# Side-chain edits in a minibinder against a Salinigranum HTH domain-containing protein

The target was an HTH domain-containing protein from Salinigranum, or possibly one domain of it: MTGKIENEARAGGEVGDVTSEPSTSTSAGVTMTLWTRTPVCGSPTSVINRLGRLRATGAIEAFEVRTWPNEIELSAKTGSDPVVETFERFEAWAADRGLSVRPGFDVRTVSPLVGRERELLTLPMMCLAVRVDGETGAENTDAAGNGADDLVGVFPCRDGERTWTIGDYLDAYEMDET

The starting design was a minibinder of 73 residues: SSTFVEQYLFQLRQLEHARRELIAAIRIVRRKGGNASEAERRNLRRARRVFAFTRYIFRIAARRFLQWLRENQ

Folding the sequences together gives this model.
């Protein structure tokens, strides 16, 4: 899937929804990223269609679809890895709010009979990240690269025993269009 | 799936978090006045947008909860 080509469709100069402006201006600056496993097929298509409708109605400014593998071996990584950085940002976002992105994201150690231990990061089938005021280039509009400050949601996430799915979030978001 | 009550309470908690972050950002910029850094001013703008968006989503959840209450009296 392509990047955020649609970002410039709405500059989103206004802050918040305290005005009586049309609903499209109350959503200015909202962008979403759907992370999914490769290949992109099956259940991601229905989410992508829902995101497309939200963009078409102006409920969100833009969305993008990014892909990641089923898992990454952390013990083999050197330097920074964008997917690992993304996981760390999502985990920090959740932890700051008393939430968890586990068990979709999971880190485990595999200890084979022969060879060294391996540390694996399991990535979820789908993960939706929601940001406000997408200053384009989501991962680092400033060199700090810490997009956690503009992150307003990561789904699925857990609040204790309750799991909030991508569908749960999009259901709530779509209700505004009535 | 979630109940309307659970959705309302979840979004209320998110709104409370966003409010605390906004207040903290306002205090920093107000205290420093013209000496606030660009990063601090940018953070205030972000906190305002996050709060406004979170309030918008909360109002949707609250409307659904109120409607549920009316239908289940």
């Amino acid at each position: 899937m392509t990047g955020k080509i649609e970002n410039e469709a709405r500059a989103g100069g206004e802050v918040g929804d305290v005005t009586s402006e049309p609903s499209t201006s109350t959503s200015a600056g909202v962008t979403m990223t759907l992370w999914t496993r490769t290949p992109v097929c099956g259940s991601p298509t229905s989410v992508i269609n829902r995101l497309g409708r939200l963009r078409a109605t102006g409920a969100i400014e833009a969305f993008e679809v990014r892909t990641w593998p089923n898992e990454i071996e952390l013990s083999a990584k050197t330097g920074s890895d964008p997917v690992v950085e993304t996981f760390e940002r999502f985990e920090a976002w959740a932890a700051d709010r008393g939430l968890s992105v586990r068990p979709g994201f999971d880190v485990r150690t595999v200890s084979p009979l022969v060879g060294r231990e391996r540390e694996l990061l399991t990535l979820p089938m789908m993960c939706l990240a929601v940001r406000v005021d997408g200053e384009t280039g989501a991962e680092n509009t400033d060199a700090a690269g810490n997009g956690a400050d503009d992150l307003v949601g990561v789904f699925p996430c857990r609040d204790g025993e309750r799991t909030w799915t991508i569908g749960d979030y999009l259901d709530a978001y779509e209700m505004d269009e009535t | 799936s979630s109940t309307f009550v659970e959705q309302y309470l979840f979004q209320l908690r998110q709104l409370e978090h966003a409010r605390r972050e906004l207040i903290a950002a306002i205090r920093i910029v107000r205290r420093k006045g013209g000496n606030a850094s660009e990063a601090e001013r940018r953070n205030l703008r972000r906190a305002r947008r996050v709060f406004a968006f979170t309030r918008y989503i909360f109002r949707i959840a609250a409307r659904r909860f109120l409607q549920w209450l009316r239908e289940n009296q």

The binder lay against the target with two helices. Helix 1 met a hydrophobic patch formed by target Leu99 and Trp164, bordered by the charged Asp96, Arg97, Asp159 and Arg162. Helix 2 covered target Val30, Val130, Val132, Val152 and Tyr173, and also reached Asp17, Met175 and Asp176. All structures and outcomes were computed predictions, and none was measured in an assay. Each mutant was made from the best design so far and compared with it.

## Helix 2 near target Met175 and Asp176

The first mutant changed binder arginine 59 to lysine and isoleucine 60 to phenylalanine. Arg59 had formed a salt bridge with target Asp17, and Ile60 had rested against target Met175 and Asp176. The modelled interface deteriorated, and the starting design was retained. The mutant could not be placed reliably on the target, so its contacts offered no explanation. Lysine keeps the charge but has less reach, and phenylalanine needs more room than isoleucine; either edit might have been responsible.

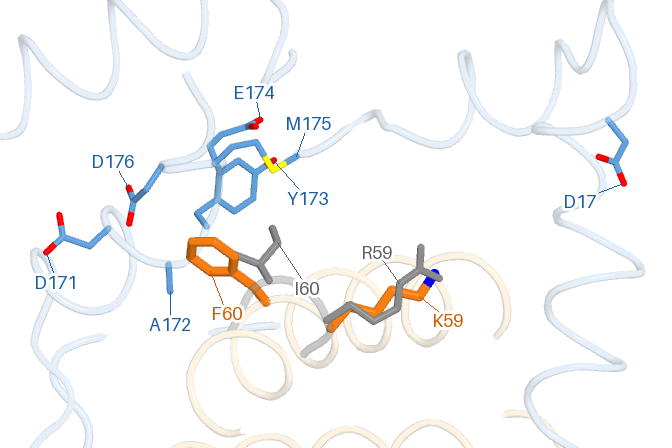
Binder arginine 59 to lysine and isoleucine 60 to phenylalanine, with old side chains in gray, new ones in orange, and target residues, including Asp17, Met175 and Asp176, in blue. These views use one predicted model apiece and draw its polar contacts as dashes; only those that persist from model to model count as bonds in the text.

## Helix 1 at target Trp164

Binder Gln7, which lay against target Trp164, was the site of a single edit, glutamine 7 to methionine. The modelled interface improved greatly, and this mutant became the best design so far. Met7 kept the contact with Trp164 and also reached target Asp168, while the binder shifted on the target. A flexible, nonpolar thioether probably suited the indole ring better than an amide, which is costly to bury without hydrogen-bonding partners.

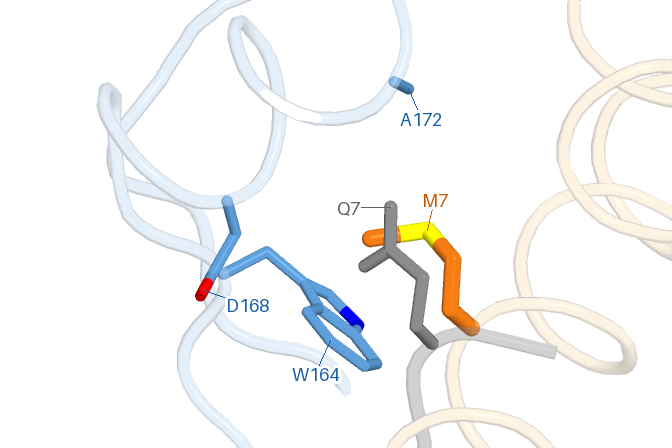
Binder glutamine 7 to methionine, beside target Trp164, Asp168 and Ala172.

The next mutant combined glutamate 6 to aspartate with glutamine 14 to phenylalanine. Binder Glu6 had made a salt bridge with target Arg162 and leaned on Trp164, whereas Gln14 had only grazed target Arg97 and Leu99. The modelled interface deteriorated sharply, and neither edit was kept. No dependable binding arrangement emerged. The shorter aspartate may have fallen short of Arg162, or the new ring may have crowded the surface, but the two effects could not be separated.

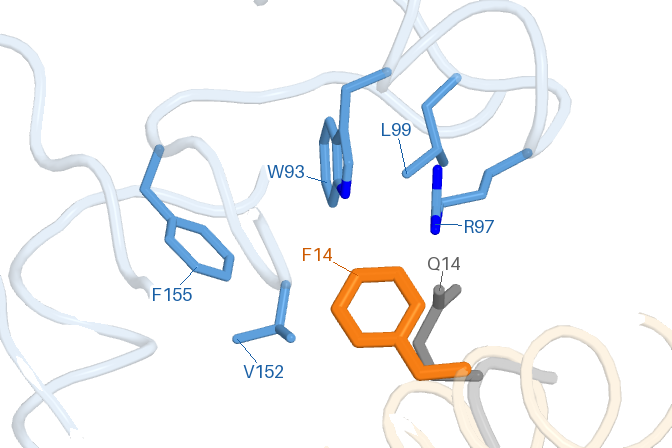
Binder glutamine 14 to phenylalanine, near target Trp93, Arg97, Leu99 and Phe155.

## The flank facing the target's N-terminal region

Leucine 9 to tyrosine and phenylalanine 65 to alanine altered two binder residues that had no consistent contact with the target. With this pair the modelled interface improved, and both edits were carried forward. Tyr9 formed a hydrogen bond with target Glu8, while Ala65 remained without a partner. The binder moved again, and its Arg64 lost contact with target Ala172. The new hydrogen bond was a plausible contributor, although removing the ring at position 65 could also have helped the helices settle.

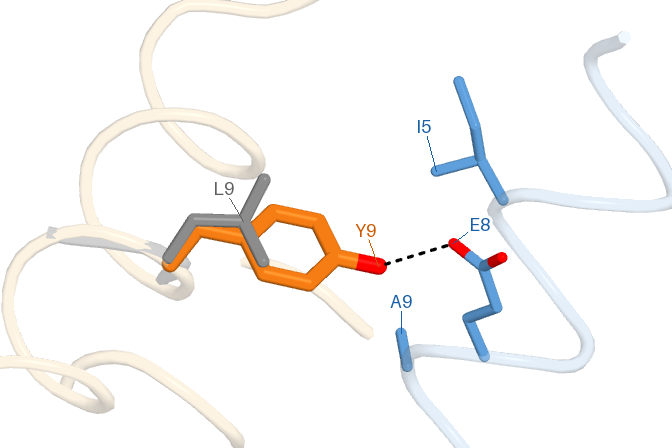
Binder leucine 9 to tyrosine, near target Ile5, Glu8 and Ala9, with the old binder laid onto the new pose.

In the best design so far, binder Ala52 had no lasting target contact. The edit alanine 52 to tyrosine left the modelled interface essentially unchanged and was not adopted. Tyr52 lay against target Glu21 and Pro22, and binder Leu22 gained a contact with target Val15. These additions may have been too exposed to contribute much.

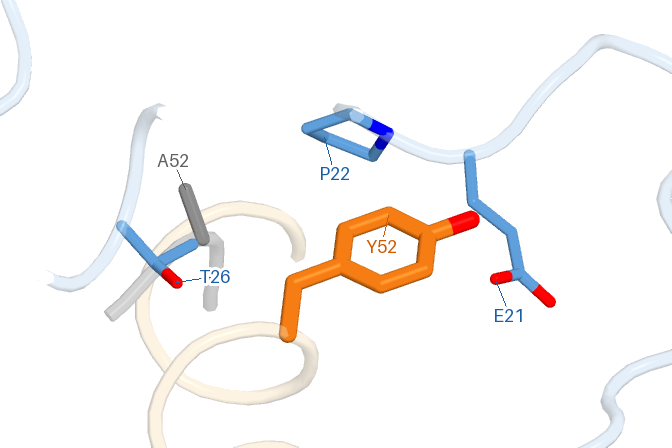
Binder alanine 52 to tyrosine, with target Glu21, Pro22 and Thr26.

## The acidic rim at target Asp96, Asp159 and Glu8

Histidine 17 to asparagine was paired with glutamine 67 to leucine. Binder His17 had hydrogen-bonded to the side chain and backbone of target Asp96 and sat against Asp96 and Arg97; Gln67 had just brushed target Met175. The modelled interface deteriorated, so the pair was dropped. Asn17 scarcely reached Arg97, and Leu67 found no regular partner. Elsewhere, binder Arg64 gained a hydrogen bond to the backbone of target Asp171, and binder Glu21 no longer lay near the like charge of Asp96. Losing the histidine's contacts probably outweighed these changes, though that edit was not tested alone.

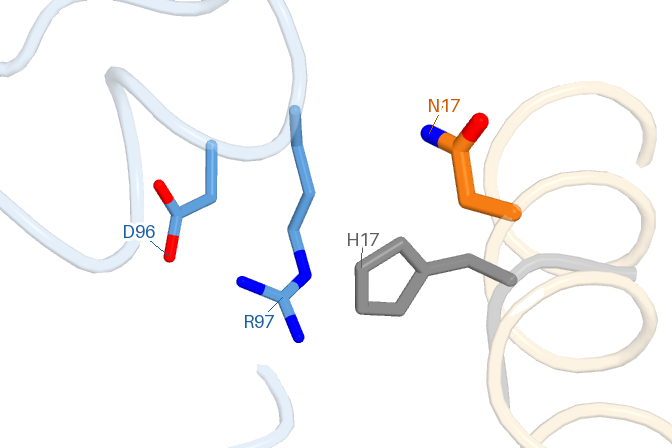
Binder histidine 17 to asparagine, beside target Asp96 and Arg97.

Another mutant carried arginine 13 to glutamate and leucine 66 to isoleucine. Binder Arg13 had formed a salt bridge with target Asp159, while Leu66 had made no persistent contact. The modelled interface held about level, and the best design so far stood. Glu13 placed a negative charge near Asp159, Ile66 nestled against target Thr2, Ile5 and Glu6, and binder Arg70 gained a salt bridge with that same glutamate. Either the gains offset the charge reversal, or the original salt bridge had mattered little.

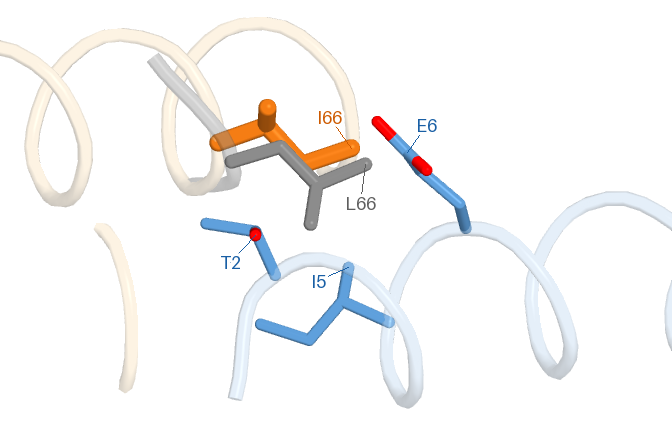
Binder leucine 66 to isoleucine, near target Thr2, Ile5 and Glu6, with the old binder laid onto the new pose.

Tyrosine 9 to lysine replaced the binder residue that hydrogen-bonded to target Glu8. There was no appreciable change in the modelled interface, and Tyr9 stayed. Despite its complementary charge, Lys9 did not engage the target consistently. The hydrogen bond therefore seemed dispensable, which weakened it as an explanation for the earlier gain from Tyr9 and Ala65.

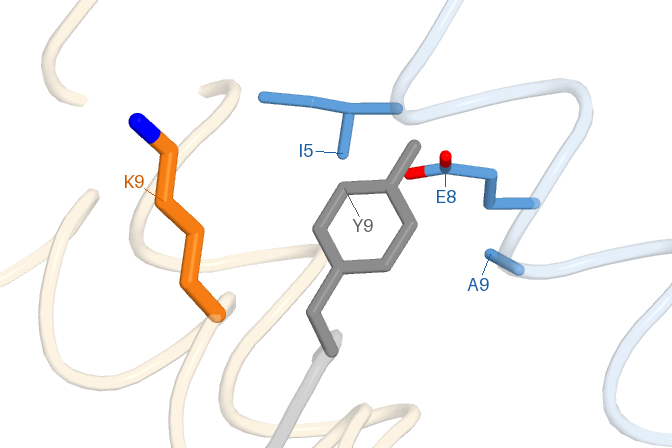
Binder tyrosine 9 to lysine, with target Ile5, Glu8 and Ala9.

## The patch at target Leu99, Phe155 and Trp164

Valine 5 to methionine was introduced together with phenylalanine 10 to asparagine. Binder Val5 had made only glancing contact with target Ile5, and Phe10 had sat against target Leu99, Phe155 and Trp164. The modelled interface deteriorated severely, and the mutant was set aside. Its position on the target was too uncertain for contacts to be assigned. A small polar amide facing a hydrophobic patch was the likelier cause, but an effect of Met5 could not be excluded.

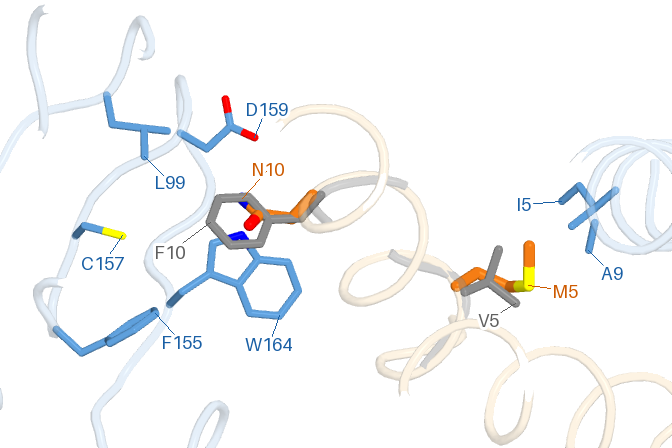
Binder valine 5 to methionine and phenylalanine 10 to asparagine, laid onto the earlier design's pose, near target Ile5, Leu99, Phe155 and Trp164.

The same binder ring was then replaced on its own, by the edit phenylalanine 10 to leucine. The modelled interface again deteriorated greatly, and Phe10 was retained. Leu10 still touched target Leu99 and Trp164 but missed Phe155. Binder His17 lost its hydrogen bond to the side chain of target Asp96, and new hydrogen bonds from binder Thr3 to target Arg162 and binder Gln14 to target Arg97 did not compensate. Hydrophobicity alone thus appeared insufficient: the patch probably needed the reach and flat face of an aromatic ring, which both leucine and asparagine lack.

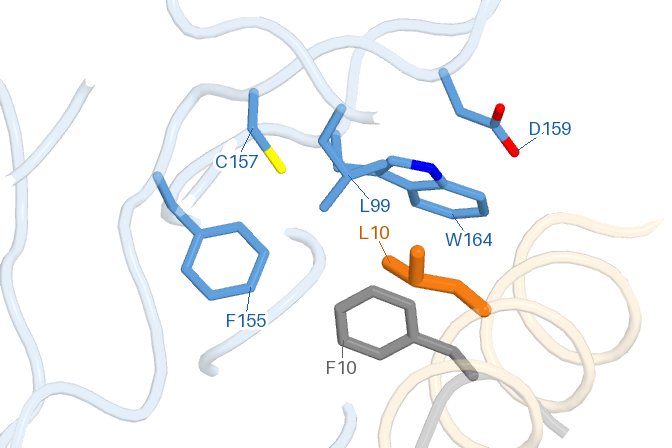
Binder phenylalanine 10 to leucine, among target Leu99, Phe155 and Trp164.

## Helix 2 along the valine-rich surface

Binder Tyr56 had only skimmed target Ser25 and Asp176. After the edit tyrosine 56 to isoleucine, the modelled interface remained much as it was, and the tyrosine was kept. Ile56 had no stable target contact. Binder Arg46 moved from target Asp149 to Asp150, which binder Val50 also reached, while His17 lost its hydrogen bond to the side chain of target Asp96 and Phe53 lost contact with target Tyr173. Position 56 seemed to contribute little in this arrangement.

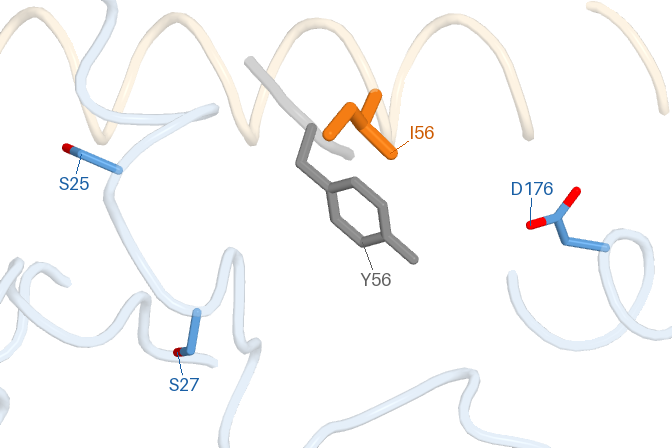
Binder tyrosine 56 to isoleucine, near target Ser25, Ser27 and Asp176.

Valine 50 to tyrosine enlarged a binder residue that rested on target Val152. The modelled interface deteriorated, and the edit was discarded. Tyr50 preserved that contact and added a hydrogen bond to target Arg97, so the contacts alone did not explain the result. The larger ring may have hindered close seating of the helix.

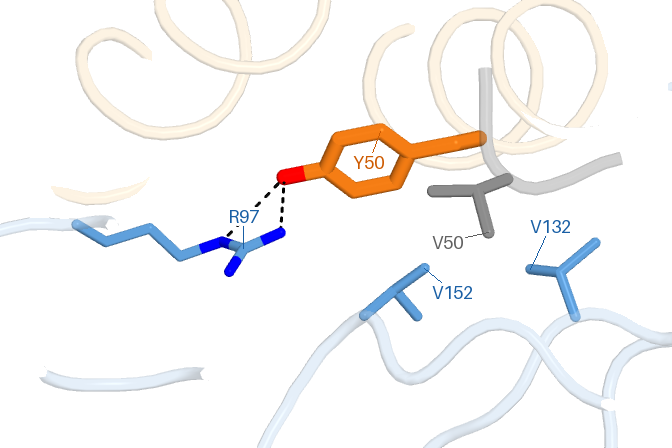
Binder valine 50 to tyrosine, with target Arg97, Val132 and Val152.

Phenylalanine 53 to alanine shortened a binder residue that touched target Val30, Val130, Val132, Val152 and Tyr173. The modelled interface improved by a large margin, making this the best design so far. Ala53 touched only Val132, but helix 1 gained contacts: binder Thr3 with target Asp168, Phe4 with target Ala172, and Met7 with target Tyr169. The side chain of target Asp96 lost both its hydrogen bond to binder His17 and its unfavorable proximity to binder Glu21. The phenylalanine may have acted as a wedge, touching much of the surface while preventing the rest of the binder from seating closely.

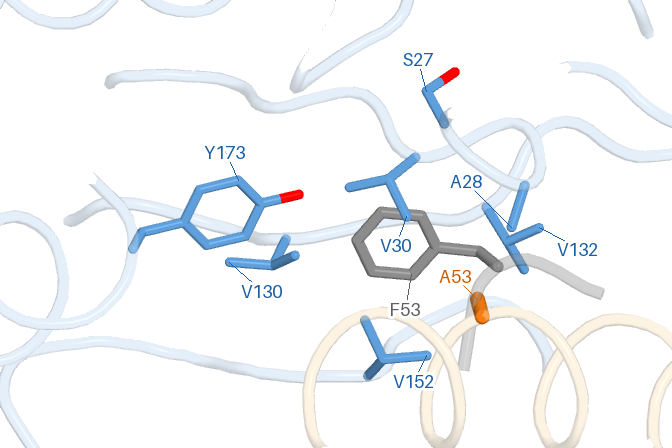
Binder phenylalanine 53 to alanine, facing target Val30, Val130, Val132, Val152 and Tyr173.

## Polar positions along the helices

Threonine 3 to tyrosine was combined with arginine 48 to threonine. Binder Thr3 had lain against target Asp168, and Arg48 had marginally contacted target Thr19. The modelled interface neither improved nor deteriorated appreciably, and the edits were not retained. Tyr3 spread over target Trp164, Asp168 and Asp171 and hydrogen-bonded to Asp171, while Thr48 had no consistent partner. The added contacts either brought little or were offset by the edit at position 48.

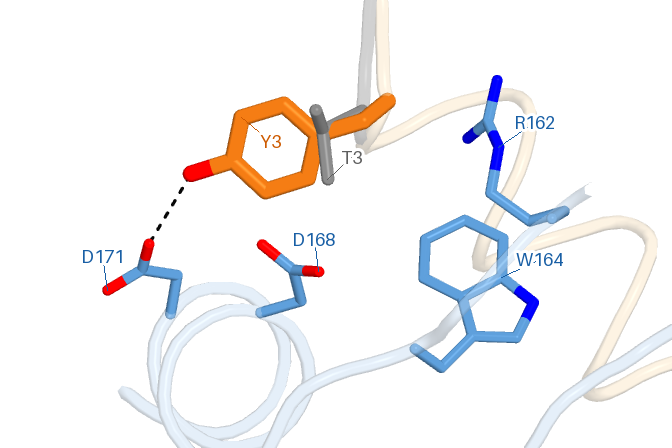
Binder threonine 3 to tyrosine, near target Trp164, Asp168 and Asp171.

Arginine 13 to asparagine replaced the binder's salt-bridge partner for target Asp159. The modelled interface was about the same, and Arg13 remained. Asn13 made no sustained contact, binder Arg46 traded target Asp149 for Asp150, and binder Arg49 lost its hydrogen bond to the backbone of target Asp133. Together with the earlier glutamate mutant, this suggested that the salt bridge contributed little, as is common for ion pairs exposed to water.

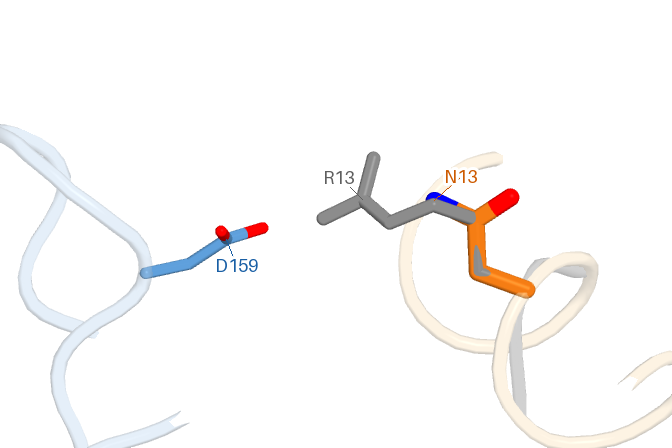
Binder arginine 13 to asparagine, beside target Asp159.

Arginine 19 to glutamate and arginine 27 to glutamate reversed two binder charges, neither in regular contact with the target. The modelled interface showed little net change, and the pair was not adopted. Neither glutamate engaged the target, and binder Arg55, Leu66 and Leu69 lost their respective contacts with target Gly13, Thr2 and Met1. Both the charges and these outlying contacts appeared to be of minor importance.

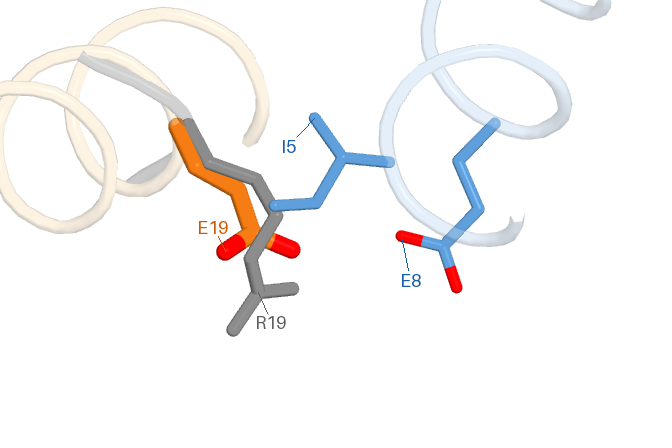
Binder arginine 19 to glutamate, with target Ile5 and Glu8 drawn and the old binder laid onto the new pose.

## The interface as a whole

The best design overall had this sequence: SSTFVEMYYFQLRQLEHARRELIAAIRIVRRKGGNASEAERRNLRRARRVFAATRYIFRIAARRALQWLRENQ

It carried glutamine 7 to methionine, leucine 9 to tyrosine, phenylalanine 53 to alanine and phenylalanine 65 to alanine. Its modelled interface was greatly improved over the start and was predicted with confidence.

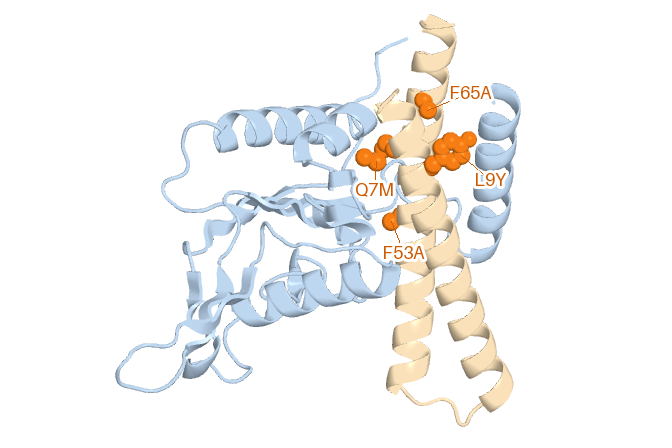
The whole final complex, with the target in pale blue, the binder in pale orange and side chains that differ from the start as orange spheres.

The predictions favored a nonpolar anchor on helix 1: methionine at binder position 7 against target Trp164, Asp168, Tyr169 and Ala172, and phenylalanine at position 10 against target Leu99, Phe155 and Trp164. On helix 2 they favored small side chains facing the target's valines, with alanine at position 53 and valine at position 50. They also supported keeping binder Glu6 by target Arg162, His17 by target Asp96 and Arg97, and Arg59 and Ile60 on helix 2, although that evidence came only from paired edits, as did the gain from Tyr9 and Ala65.

The predictions disfavored a smaller, nonaromatic residue at position 10 and bulky rings at positions 50 and 53. They were largely indifferent to the charge edits tried at positions 13, 19 and 27 and to extra tyrosine contacts at positions 3 and 52. For predicted binding, this target appeared to reward side chains sized to let both helices seat together, more than additional contacts around the rim.